Biochemist: The target is a DUF2642 domain-containing protein from Bacillales, possibly just one domain of it: MVSEEQLDQFRVSGVTVRVVRDAMEANDVHGIVVAWDESSVVIRRPSRRVVKLSRIYSYAPASEERATPFEDAT

The starting binder is a nanobody: EVQLVESGGGLVQPGGSLRLSCAASGFTFSIWMMAWYRQAPGKGRELVAGILDSGLTFYADSVKGRFTISRDNAKNTLYLQMNSLRPEDTAVYYCAAQLGEGDGPDSTLHWGQGTLVTVSS

Where does it sit?

Structural biologist: The structures and binding outcomes here are all computed, not measured. Numbering runs sequentially along each chain, with no antibody scheme.

The site is mostly strands, with target A35, V42, V50 and V51 lying among the charged D37, R45, R49 and K52. The binder's M33 in CDR1, L52 and F58 in CDR2, and Q98 in CDR3 cover that surface. Its framework contributes too: Y37 and W111 lie against target R49, and Y37 hydrogen-bonds to the backbone of target V50.

Biochemist: What's D53→L + E101→Y likely to do to binding?

Structural biologist: Likely diminish it greatly. Binder D53 forms a salt bridge with target K52, while binder E101 touches target L53 and hydrogen-bonds to target Y57. With both carboxylates gone, no reliable complex is predicted. Losing those polar contacts may be the cause, but I can't separate the two substitutions.

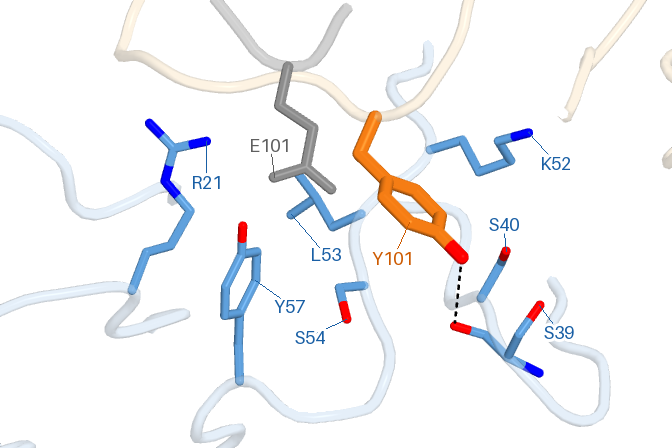
E101→Y near target K52, L53 and Y57, with the old side chain gray, the new one orange and target residues blue. Dashes in these pictures mark polar contacts in a single prediction; the text goes by what most predictions agree on, which may be fewer bonds.

Biochemist: Tell me plainly whether L56→K + P105→S helps or harms binding.

Structural biologist: It's predicted to help, so this becomes the working design. Binder L56 grazes target A35, W36 and D37, whereas lysine brushes only W36. Serine at 105 keeps little of proline's contact with target R45, but the backbone of binder G104 gains a hydrogen bond to that arginine. Removing proline may let the loop adjust, though either substitution could be responsible.

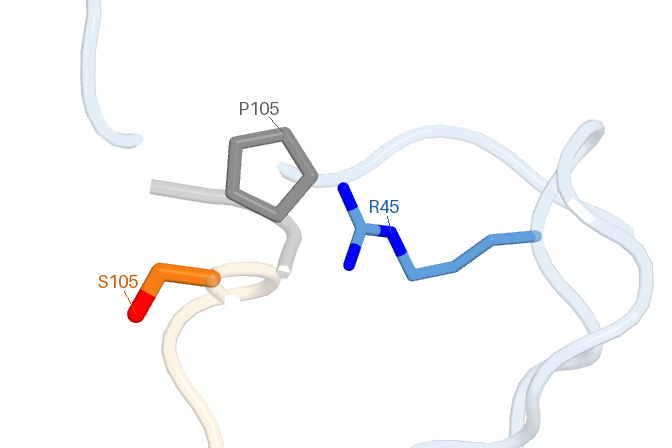
P105→S beside target R45.

Biochemist: Does F58→G improve complementarity at the interface?

Structural biologist: No, predicted binding worsens sharply. The binder's phenyl ring covers target V34, A35, V42 and V50. Glycine has no side chain to bury that hydrophobic patch, which probably explains why the variant finds no convincing placement.

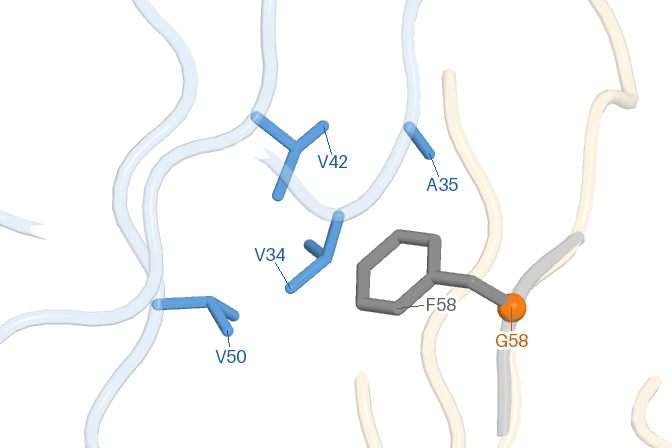
F58→G, overlaid on the earlier pose, with target V34, A35, V42 and V50.

Biochemist: Would M33→A bind any differently from the working design?

Structural biologist: Yes, far more weakly, by prediction. Binder M33 reaches across target V42, V50, V51 and K52. Alanine is presumably too short to fill that space, and no dependable binding arrangement emerges.

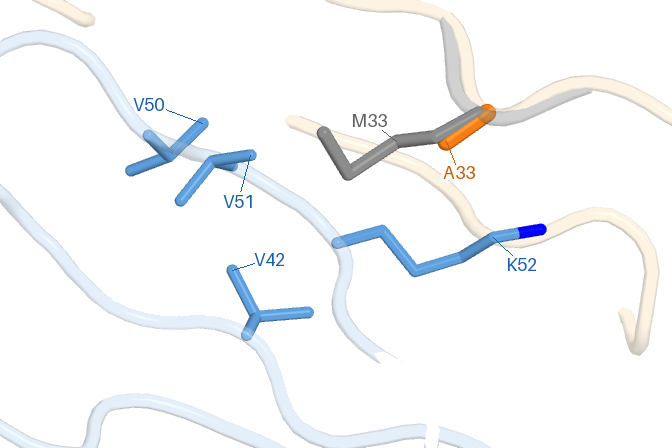
M33→A, overlaid on the earlier pose, with target V42, V50, V51 and K52.

Biochemist: What's F58→E likely to do?

Structural biologist: Likely weaken binding severely, leaving no trustworthy model of the complex. Glutamate would put a charge where the ring meets the target's valines and alanine, and taking a carboxylate out of water without a partner is costly.

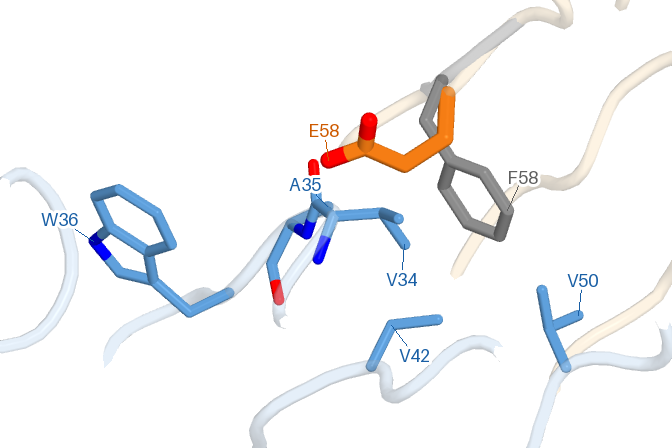
F58→E, overlaid on the earlier pose, with target V34, A35, W36, V42 and V50.

Biochemist: Does F58→K + G104→K help or harm?

Structural biologist: It harms predicted binding badly, and the binder's position becomes uncertain. The ring again leaves the hydrophobic patch, while the glycine whose backbone bonds to target R45 gains a long, charged side chain. The other substitutions at 58 suggest that losing the ring is enough, so this says little about 104.

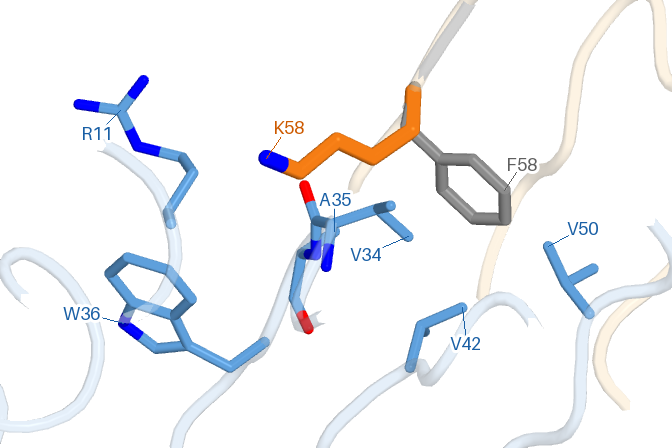
F58→K, overlaid on the earlier pose, with target V34, A35, V42 and V50.

Biochemist: Does Q98→D improve the fit?

Structural biologist: No, modelled binding worsens. Binder Q98 rests against target V51 and K52 and hydrogen-bonds to the K52 backbone. Aspartate only skims target V50 and V51, and binder D106 loses its salt bridge with target R49. The shorter side chain probably lacks the reach, and it has no amide to donate a hydrogen bond.

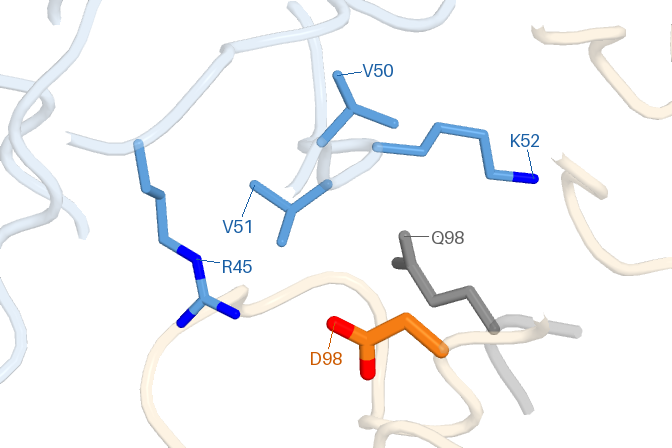
Q98→D with target R45, V50, V51 and K52.

Biochemist: Would D53→W + Q98→Y change how strongly it binds?

Structural biologist: Yes, it's expected to bind much more weakly, with no well-defined complex. Bulky aromatics replace both the aspartate that pairs with target K52 and the glutamine that bonds to its backbone. Binder D53 does sit near the like-charged target D37, but any relief from that repulsion appears outweighed. Neither substitution can be blamed alone.

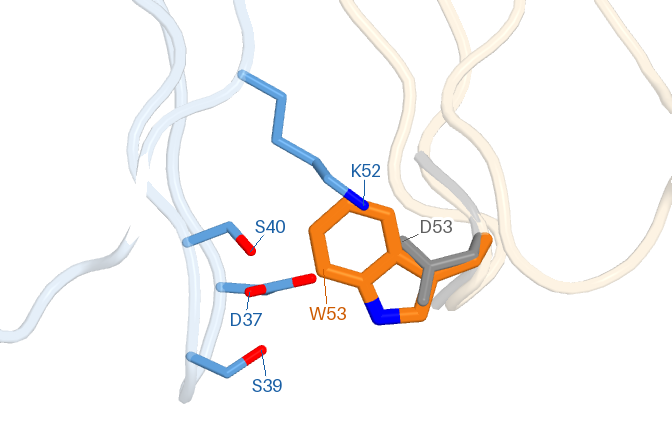
D53→W, overlaid on the earlier pose, with target D37, S39, S40 and K52.

Biochemist: What's the likely effect of S54→H?

Structural biologist: Likely a large loss of binding. Binder S54 sits snugly against target D37 and hydrogen-bonds to it, whereas histidine hardly touches it. Binder M33 also loses target V50, while binder E46 and L47 pick up contacts with target R48. That suggests the larger ring shifts the whole nanobody.

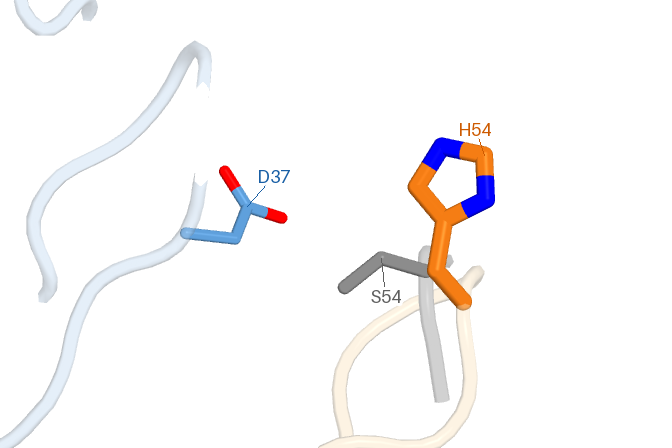
S54→H beside target D37.

Biochemist: Plainly, does F58→Y help or harm?

Structural biologist: It harms predicted binding, though less than the other replacements there. Tyrosine still covers target V34, A35, V42 and V50, so the contacts don't explain the drop. Its hydroxyl may be unwelcome in such nonpolar surroundings.

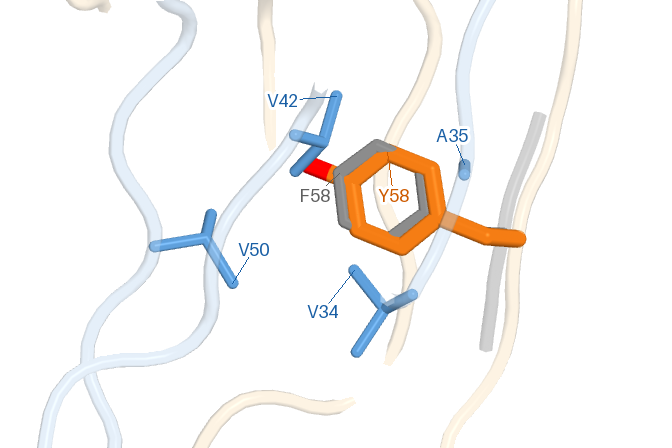
F58→Y against target V34, A35, V42 and V50.

Biochemist: Does M33→I improve complementarity?

Structural biologist: No, computed binding is much worse, and the variant can't be placed with confidence. Isoleucine is hydrophobic too, but it is shorter and branches near the backbone. Fitting against target V42 and V50 through K52 seems to take methionine's long, flexible chain.

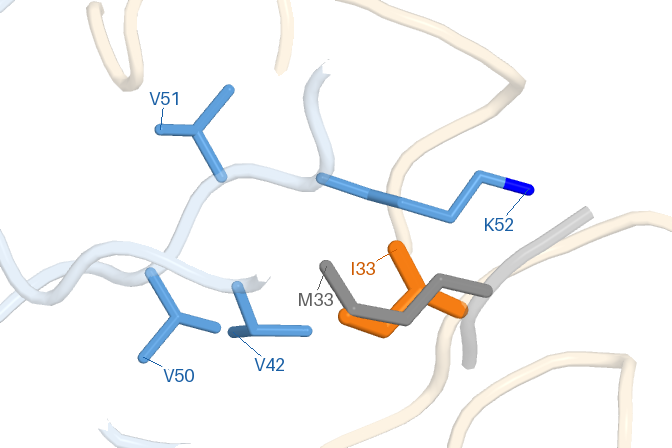
M33→I with target V42, V50, V51 and K52.

Biochemist: Would Q98→F bind any differently?

Structural biologist: Yes, far more weakly in the prediction. Phenylalanine lies against target V50, giving up glutamine's contacts with V51 and K52, including the backbone hydrogen bond. Binder M33 loses target V50 as well. Binder E101 gains contacts with target L53, S54 and Y57, but these apparently don't compensate.

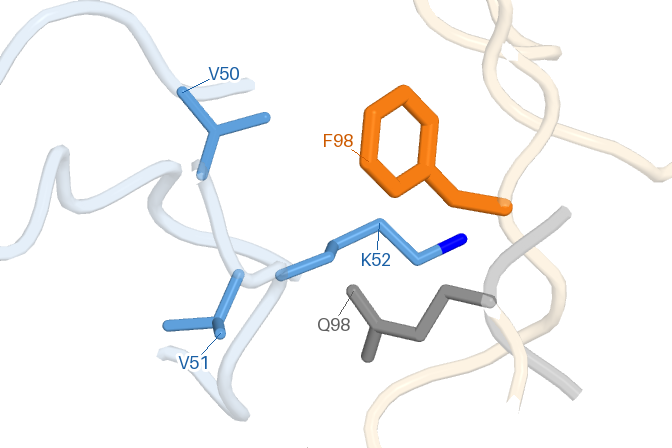
Q98→F with target V50, V51 and K52.

Biochemist: What's L52→Y + G104→R likely to do?

Structural biologist: Likely diminish binding a great deal, with no credible bound arrangement. Binder L52 nestles among target D37, V42 and K52, where tyrosine may be too large. Arginine at 104 could also be repelled by target R45, the partner of that residue's backbone. Their effects can't be separated here.

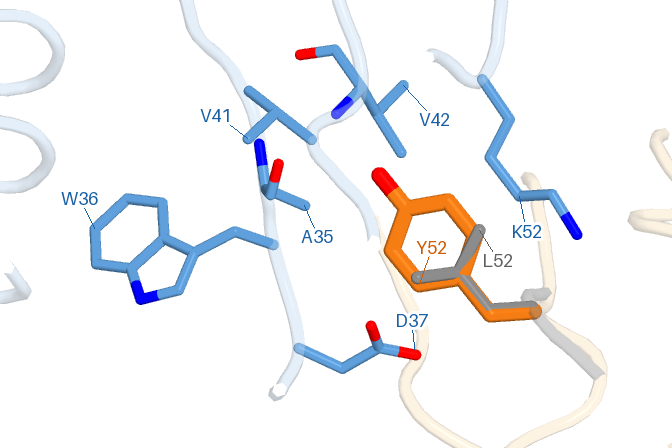
L52→Y, overlaid on the earlier pose, with target D37, V42 and K52.

Biochemist: Tell me whether G104→V helps or harms.

Structural biologist: It helps predicted binding and joins the working design. Valine keeps the backbone hydrogen bond to target R45 and adds packing against target N27 and V29, which plausibly accounts for the gain. Nearby, binder D106 trades its salt bridge with target R49 for a hydrogen bond to target S47.

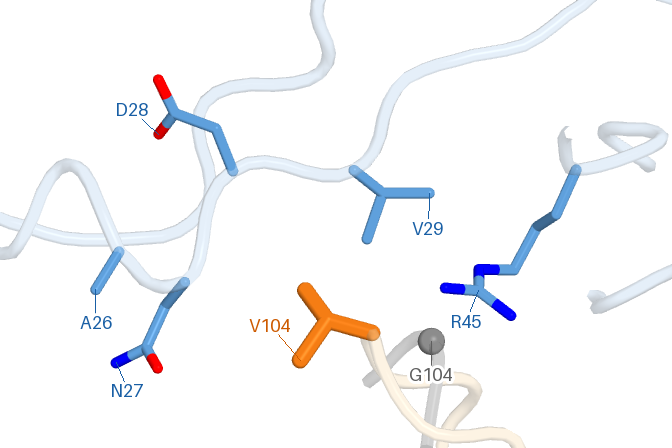
G104→V with target N27, V29 and R45.

Biochemist: Does V104→Q improve complementarity?

Structural biologist: Yes, predicted binding improves, and glutamine is carried forward. It gives up target V29 but stays against N27 and keeps the backbone bond to R45. It also hydrogen-bonds to target R21, N27 and the A26 backbone. A longer, polar side chain seems to suit this edge of the site, even though binder G102 loses a backbone hydrogen bond with target K52.

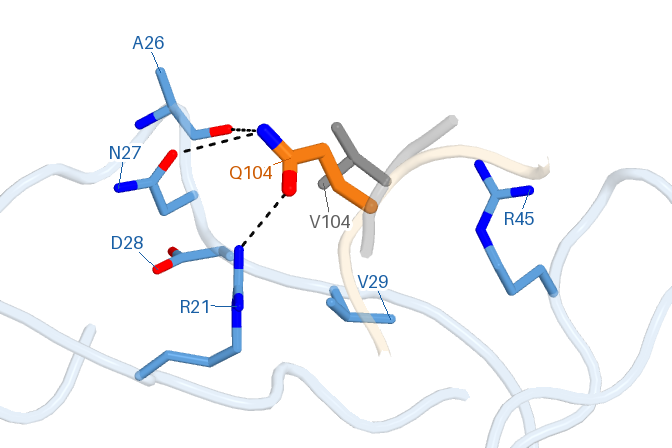
V104→Q with target R21, A26, N27, V29 and R45.

Biochemist: Would Q98→M + S105→E bind any differently from the working design?

Structural biologist: Yes, it's predicted to bind much more weakly. Methionine keeps target V51 but loses K52 and its backbone hydrogen bond. Where serine brushes target R45, glutamate finds no lasting partner. Binder M33 also loses target V50 and V51, and binder G102 its bond to target R21. The missing amide at 98 is a reasonable suspect, but glutamate may contribute.

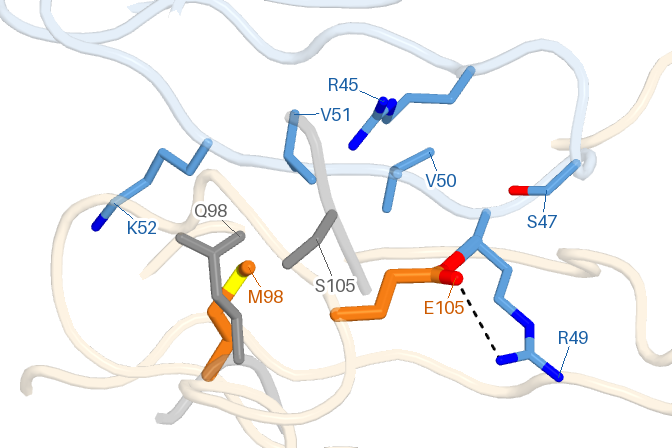
Q98→M + S105→E with target R45, V50, V51 and K52.

Biochemist: Which design comes out best overall?

Structural biologist: The one carrying L56→K + G104→Q + P105→S. It's predicted to bind far better than the start, with a confidently modelled interface: EVQLVESGGGLVQPGGSLRLSCAASGFTFSIWMMAWYRQAPGKGRELVAGILDSGKTFYADSVKGRFTISRDNAKNTLYLQMNSLRPEDTAVYYCAAQLGEGDQSDSTLHWGQGTLVTVSS

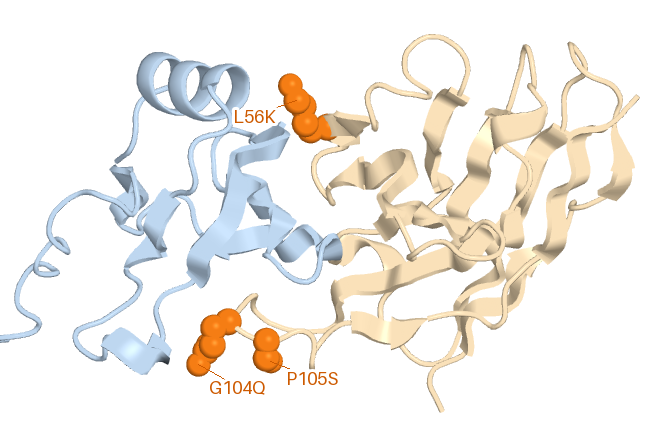
The whole final complex, with the target pale blue, the binder pale orange and the side chains changed by L56→K + G104→Q + P105→S as orange spheres.

Biochemist: So what does this target want from a binder?

Structural biologist: The predictions favor closely fitted hydrophobic side chains over target V42 and V50: flexible methionine at binder position 33 and phenylalanine at 58. Around them, they favor glutamine at 98 for the target's K52 backbone, small serine at 54 for target D37, and glutamine at 104 for target R21, A26 and N27. Binder L52, D53, K56, E101 and S105 belong to the favored design, though the evidence for each comes only from paired substitutions.

They argue against shortening or branching the side chain at 33, removing the ring or adding polarity at 58, putting a bulky ring at 54, and giving up the amide at 98. Even conservative substitutions over the hydrophobic patch cost predicted binding, while the polar edge beside CDR3 has room for new contacts.